The target is a SnoaL-like domain-containing protein from Acinetobacter.

Target sequence: MPTEIIGDSYLGKEILQQIQDWDQAVINKDIDQITDHCAEDVSMFDVSSQMNGIEEYKTEWYKFSPYFNENMMISRKDIKVYTSDDLAIVHCFSKVEHKALVGKIKMPWCRTTICMKKEDQNWRLIHQHISMPINLADGKAIVLKDEPKLKLLG

Starting minibinder sequence: SKEVVEKILKKFGIDPEENEFAYDLVEAVYDVKEENGIDEEKLLEIVKALFKFYGVLSYDFRER

Predicted complex (target, then binder):
């Protein structure tokens, strides 16, 4: 499914570039670039944690970063961008893989929402939400391996 | 190599019978280790990164 931009197409392309730059900064473990892309009061809902403010994010990043490197890949699929003036919302499916594991295992897709606000001529991340769907009957994650579609009963 | 995969999972406090994703991931990483000769430290690095991202491990694991 191709990337879809709802709103001004120039702003939408600018937002997509910012996400790409942020992903590259994460892969490069470039904390200065990562935090330059974030608002000071950014909020993050990761798969199993949450952080409020850039200082909490930095603290958690330093615990995480020894394990993340240029052999990791971030993939995004079914990207939809909504833009209005100085606000943007992006949702997609995203996953993290290691280059050595390509073809050995299919990593699960997560559902991802990214919110950005333009501050001082720069788009900055104000919120990110990464989740996996859950089956409340047993409390287990629903693993989206091949095709990140919502299945309807019937 | 099932015994080795289970031993690695138990090091992380993961029941091999209750977490299929964790089992499949460790198995895949172990197979790559055996095929390409990467050392155990690199294997654990890959496992930890992916476990942490996907919420298999708590954030306070191995912080100090």
């Amino acid at each position: 499914m191709p990337t879809e931009i709802i709103g001004d197409s120039y702003l939408g392309k600018e937002i997509l570039q910012q996400i790409q730059d942020w992903d590259q900064a994460v892969i490069n473990k470039d904390i200065d670039q990562i935090t330059d892309h974030c608002a000071e009061d950014v909020s993050m809902f990761d798969v199993s944690s949450q952080m409020n403010g850039i200082e909490e994010y930095k603290t958690e990043w330093y615990k995480f970063s020894p394990y993340f490197n240029e052999n990791m890949m971030i993939s995004r699929k079914d990207i939809k961008v909504y833009t209005s003036d100085d606000l943007a919302i992006v949702h997609c499916f995203s996953k993290v893989e290691h280059k050595a594991l390509v073809g050995k295992i299919k990593m699960p897709w997560c559902r991802t929402t990214i919110c950005m606000k333009k501050e001082d001529q720069n788009w900055r991340l104000i919120h990110q939400h990464i989740s996996m769907p859950i089956n409340l009957a047993d409390g287990k994650a629903i693993v989206l391996k091949d095709e990140p579609k919502l299945k309807l009963l019937g | 190599s099932k015994e080795v995969v289970e031993k690695i999972l138990k090091k992380f406090g993961i029941d091999p019978e209750e977490n299929e994703f964790a089992y499949d991931l460790v198995e895949a990483v172990y197979d790559v280790k055996e095929e390409n000769g990467i050392d155990e430290e690199k294997l654990l690095e890959i496992v930890k990164a992916l476990f942490k991202f996907y919420g298999v491990l708590s954030y306070d694991f191995r912080e100090r």

All structures and outcomes here are computed rather than measured, so real binding may differ.

## Trial 1: F21L

Is predicted binding up, down or flat after F21L in the starting binder?

Result: Down. F21, in the binder's second helix, rests against target M107 and P108. Leucine keeps only P108, which suggests that it is too small to cover the patch spanned by the aromatic ring. The starting design remains the parent, the best design so far, on which each change is made and judged.

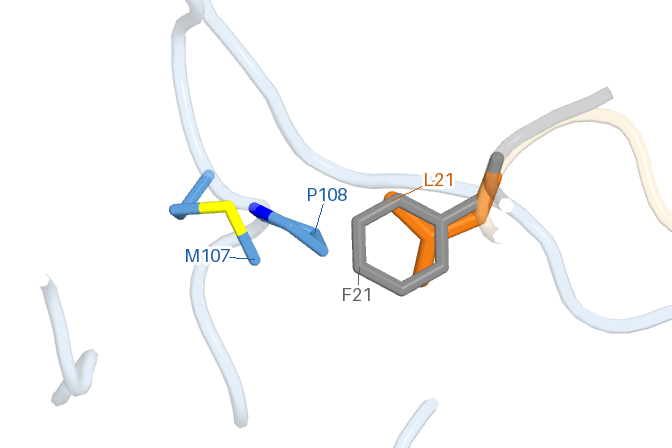
F21L beside target M107 and P108, with the old side chain gray, the new one orange and target residues blue. The close-ups each come from a single predicted structure, whose polar contacts are dashed; the text follows the consensus of the predictions, so the two can differ.

## Trial 2: Y54V

With Y54V, would you expect a stronger or weaker binder?

Result: Weaker, by prediction. Y54, in the binder's third helix, hydrogen-bonds to the backbone of target V96 and P108 and lies against M107, P108 and C110. Valine has no polar side-chain group and keeps only a nonpolar contact with P108. Binder F21 picks up target I105, V143 and K145, apparently too little to compensate.

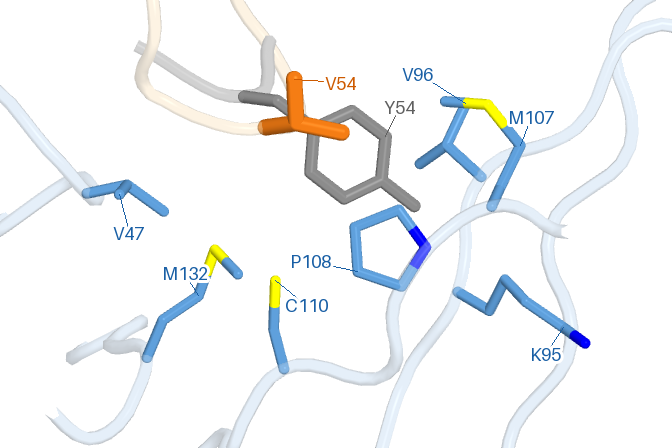
Y54V among target residues including V96, M107, P108 and C110.

## Trial 3: Y54I

Which way does the modelled affinity move with Y54I?

Result: Downward. Isoleucine is a carbon larger than valine, yet it too touches only target P108, giving up the tyrosine's hydrogen bonds and its contacts with M107 and C110. Binder L50 also loses target V96. A little more hydrocarbon does not seem to replace a long ring with a polar tip.

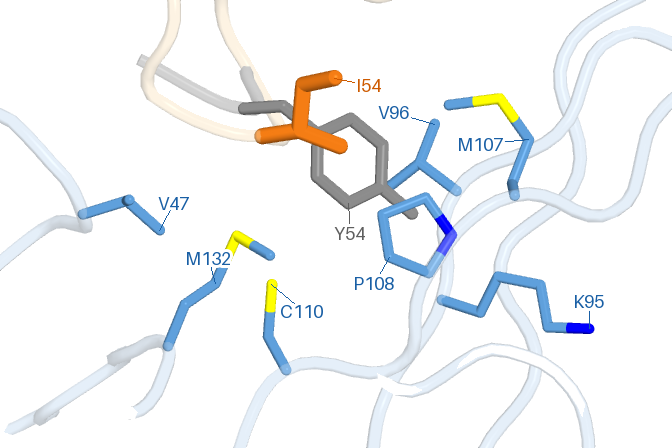
Y54I with target V96, M107, P108 and C110 nearby.

## Trial 4: D24E/V32A

What does D24E/V32A do to predicted binding?

Result: It strengthens binding in the model. Both changes lie in the binder's second helix. E24 keeps the salt bridge that aspartate makes with target K145, while A32 stays against target A100 and K104 but no longer reaches L101. The longer acid may meet the lysine more comfortably, or alanine may suit the helix better than valine, but neither change is tested alone. This design becomes the parent.

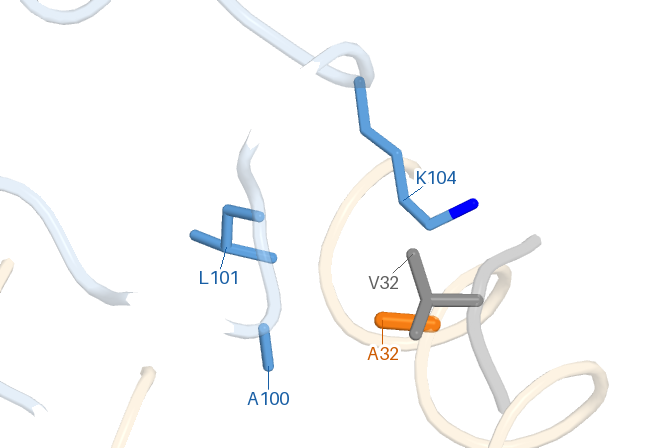
V32A next to target A100, L101 and K104.

## Trial 5: K42L/Y59F

Up, down or flat: where is computed binding after K42L/Y59F?

Result: Down. In the parent, K42 of the third helix leans on target Y67, and loop residue Y59 grazes target S48. Neither replacement holds a lasting contact with the target, although binder K52 now meets Y67. Both changes remove a polar group, and either could account for the decline.

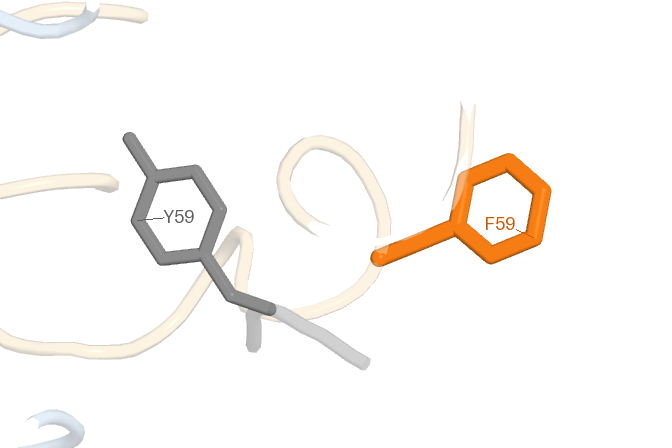
Y59F, with the old binder laid onto the new pose and no target residue close enough to draw.

## Trial 6: L25P/A49I

Would you expect L25P/A49I to make the binder stronger or weaker?

Result: Much weaker, by prediction. In the parent, L25 touches target I105 and M107, and A49 sits against target F64 and F68. The variant cannot be placed reliably on the target, so its contacts are unknown. Proline probably disrupts the second helix, and isoleucine may crowd the aromatic patch facing the third, but their effects cannot be separated.

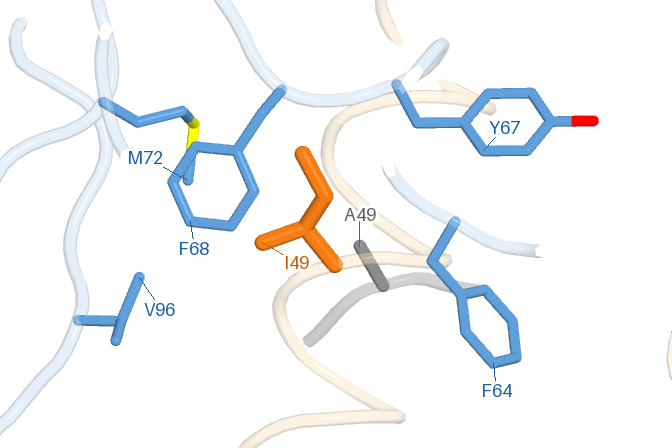
A49I near target F64, Y67 and F68.

## Trial 7: Y54L

In which direction does Y54L take the predicted affinity?

Result: Downward. Leucine retains target M107 and P108 but loses V96, C110 and the hydrogen bonds to the target backbone. Elsewhere, binder I46 parts from target H98, and binder L50 from M107. As with valine and isoleucine, partial nonpolar contact appears insufficient here.

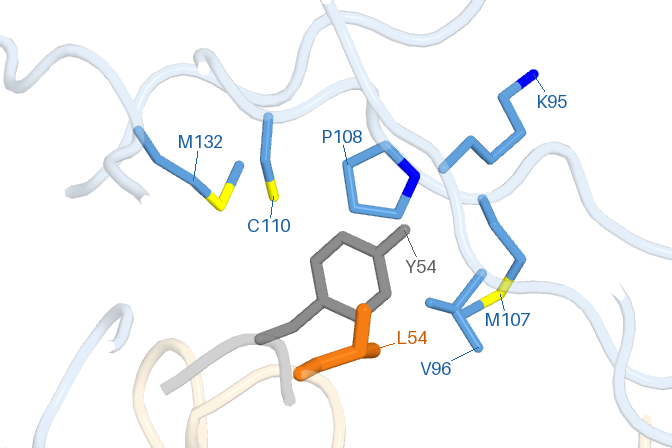
Y54L alongside target V96, M107, P108 and C110.

## Trial 8: E24W/G55S

What is E24W/G55S expected to do to binding?

Result: It greatly weakens predicted binding. The parent's E24 pairs with target K145, and G55, in the loop after the third helix, brushes target V47 and S48. The variant's placement is too uncertain to read contacts from. Tryptophan cannot form the salt bridge, and serine may restrict a loop that relies on glycine, so either change or both could be responsible.

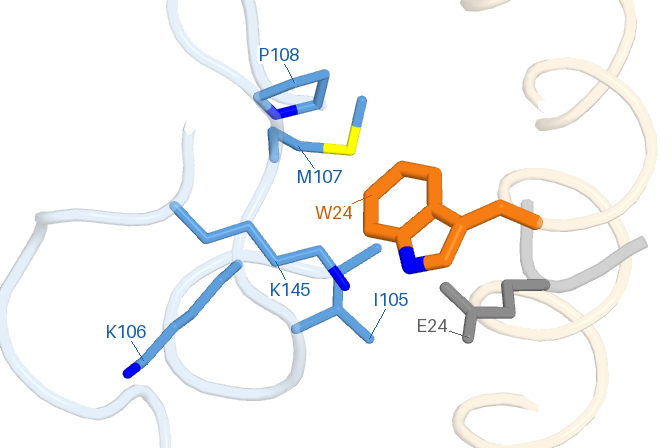
E24W with target I105, M107, P108 and K145 around it.

## Trial 9: Y54W

Does Y54W leave modelled binding up, down or flat?

Result: Far down. Tryptophan keeps target M107, P108 and C110 and even reaches M132, but the backbone hydrogen bonds to V96 and P108 disappear. That loss is shared by every replacement of Y54, which points to the tyrosine hydroxyl as important. The bulkier ring may also fit poorly, which could explain the larger drop.

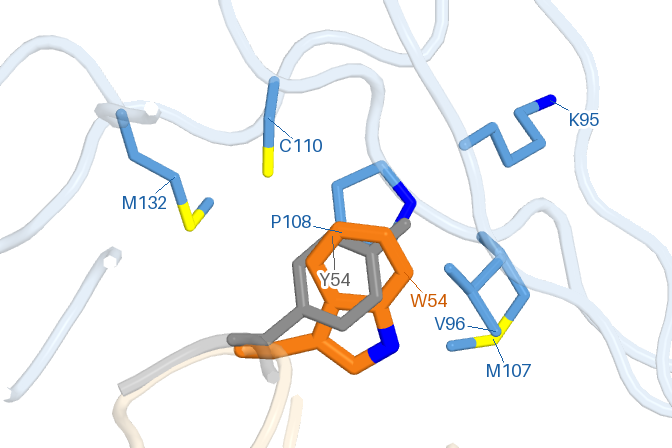
Y54W among target V96, M107, P108, C110 and M132.

## Trial 10: L25K

Is the binder predicted to be stronger or weaker with L25K?

Result: Much weaker in the model. L25 lies on the nonpolar side chains of target I105 and M107. Lysine keeps M107 and hydrogen-bonds to the backbone of target K106, but loses I105. The salt bridge from binder E24 to target K145 also goes, as does binder F21's contact with M107. Placing a charge in this oily patch probably costs more than the new hydrogen bonding returns.

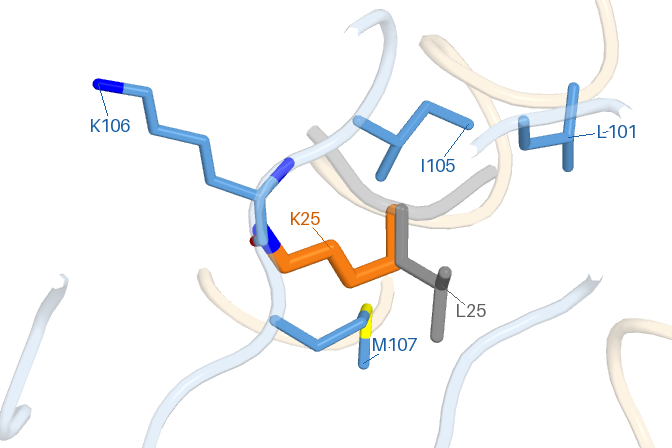
L25K beside target L101, I105, K106 and M107.

## Trial 11: G55L

Which way does the computed affinity go with G55L?

Result: Sharply downward. Glycine makes only glancing contact with target V47 and S48, and leucine only with S48, so the contacts do not explain so large a fall. One possibility is that the binder needs a backbone shape at the end of its third helix that glycine adopts more easily.

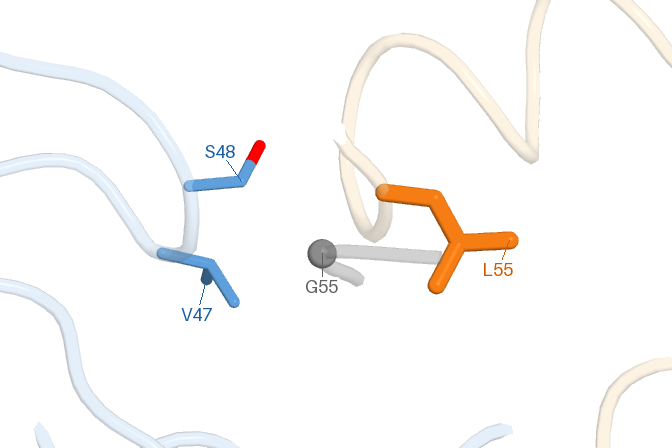
G55L near target V47 and S48.

## Trial 12: Y54V

What does Y54V do to predicted binding now that the parent carries D24E/V32A?

Result: It again weakens modelled binding. Valine reaches only target P108, losing V96, M107, C110 and the backbone hydrogen bonds. The changes in the second helix do not seem to reduce the binder's reliance on this tyrosine.

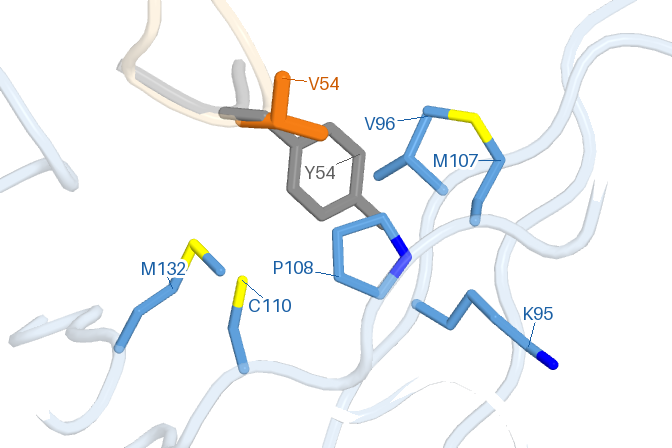
Y54V with target V96, M107, P108 and C110 in view.

## Trial 13: F21L

On this same parent, is expected binding up, down or flat after F21L?

Result: Down. Leucine again keeps target P108 and loses M107, and this time binder A32 also slips away from target A100. The same outcome on both parents supports the idea that this position benefits from phenylalanine's broad ring.

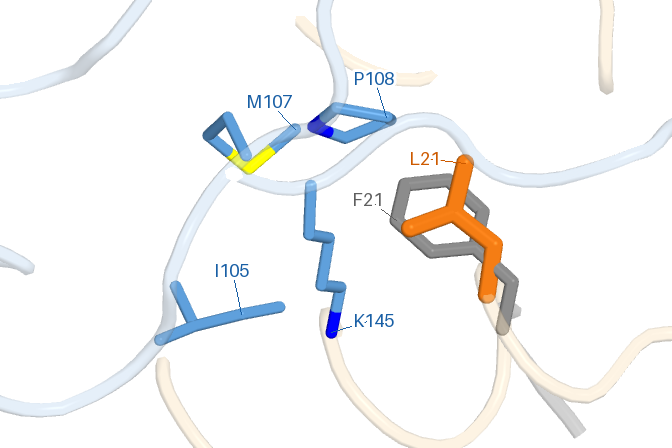
F21L next to target I105, M107, P108 and K145.

## Trial 14: L25Y/R64N

Would you predict a stronger or weaker binder from L25Y/R64N?

Result: Much weaker, as computed. Y25 keeps leucine's contacts with target I105 and M107 and adds L101. However, binder A28, A32 and L50 lose target K104, A100 and M107, respectively. Position 64, at the binder's tail, has no persistent contact before or after. The larger ring may wedge the surfaces apart, though R64N cannot be ruled out.

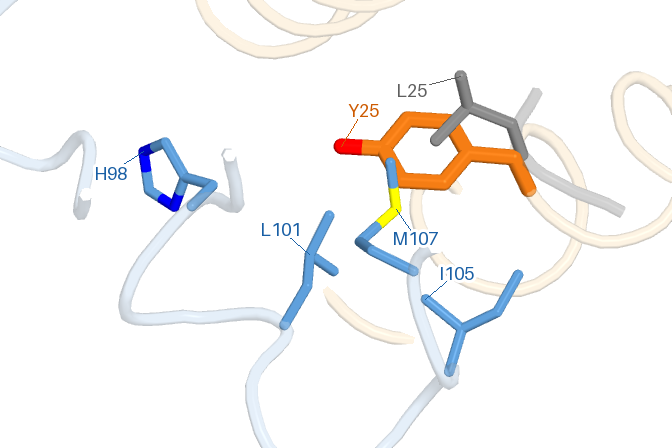
L25Y among target H98, L101, I105 and M107.

## Trial 15: E18Q/I46Y

Where does the predicted affinity move with E18Q/I46Y?

Result: Downward. Binder loop residue 18 goes from skimming target K140 to forming a backbone hydrogen bond with it. In the third helix, Y46 keeps isoleucine's contacts with target Y67 and H98 and adds M72. Binder K52 and F53 gain backbone hydrogen bonds with target S48, but L25 and L50 lose target M107, and F53 loses target V96. The nonpolar losses may outweigh the gains, though neither change can be singled out.

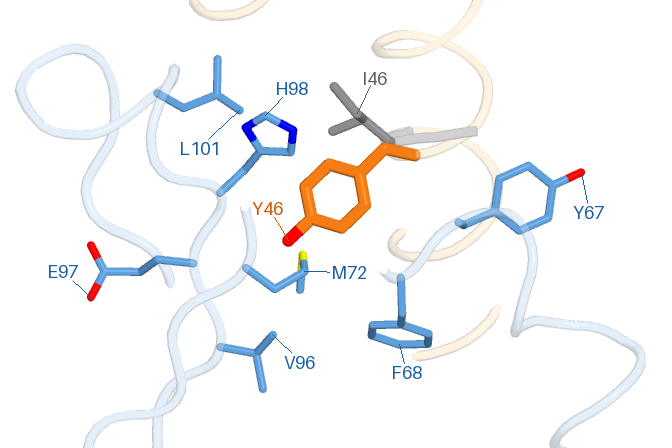
I46Y beside target Y67, M72, V96 and H98.

## Trial 16: I46N

What does I46N do to modelled binding?

Result: It strengthens predicted binding. Isoleucine offers only nonpolar contact to target Y67 and H98. Asparagine still rests against H98 and hydrogen-bonds to it, to target N69 and to the backbone of Y67. Its small amide appears to satisfy polar groups that isoleucine cannot.

Nearby, binder N36 gains a hydrogen bond to target K104, while I38 and L43 meet target A100 and H98, respectively. Binder L25 loses target M107 and A32 loses target A100, so those contacts seem dispensable here. This design becomes the parent.

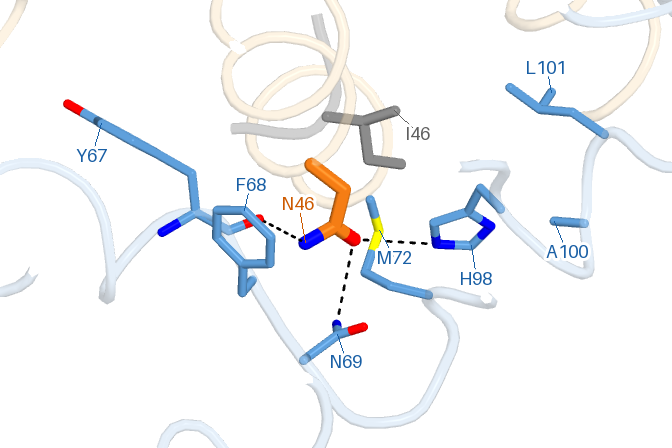
I46N with target Y67, N69 and H98 around it.

## Trial 17: E45N

Is computed binding up, down or flat after E45N?

Result: Flat. Both side chains, on the binder's third helix, touch target Y67, and asparagine adds a hydrogen bond to the backbone of target P66. That bond may merely replace one made with water. The parent keeps E45.

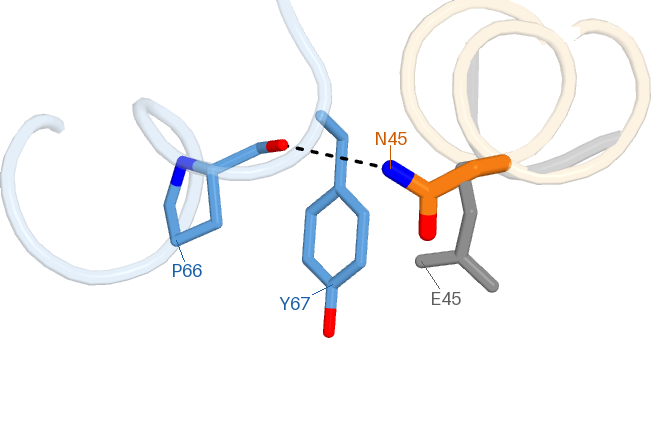
E45N next to target P66 and Y67.

## The best design

The best design carries D24E/V32A/I46N. It is predicted to bind far better than the start, and its interface is modelled with confidence.

Final sequence: SKEVVEKILKKFGIDPEENEFAYELVEAVYDAKEENGIDEEKLLENVKALFKFYGVLSYDFRER

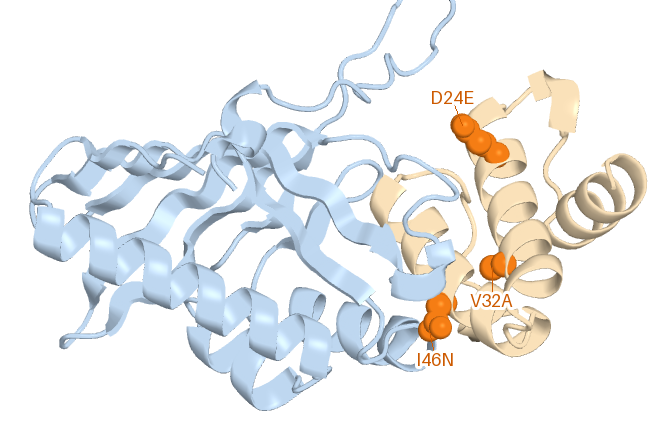
The whole final complex, with the target pale blue, the binder pale orange and side chains that differ from the start as orange spheres.

## What this target wants

The predictions favor a pair of helices presenting a nonpolar face with well-placed polar groups. At binder position 54 they favor tyrosine, which lies against target M107, P108 and C110 while hydrogen-bonding to the backbone of V96 and P108. They also favor phenylalanine at 21 against target M107 and P108, leucine at 25 against target I105, and asparagine at 46 among target Y67, N69 and H98.

Glutamate at 24, paired with target K145, and alanine at 32 are favored as a combination. Binder L50 and F53 cover the area around target V96, and binder E35 and K52 form salt bridges with target K104 and E60, although no trial varies these positions.

The predictions argue against aliphatic residues or tryptophan at 54, leucine at 21, lysine at 25 and leucine in place of G55. Proline or tyrosine at 25 and tyrosine at 46 are also suspect, though each appears only alongside another change. An added contact alone does not ensure better predicted binding, so each should be weighed against what the rest of the interface loses.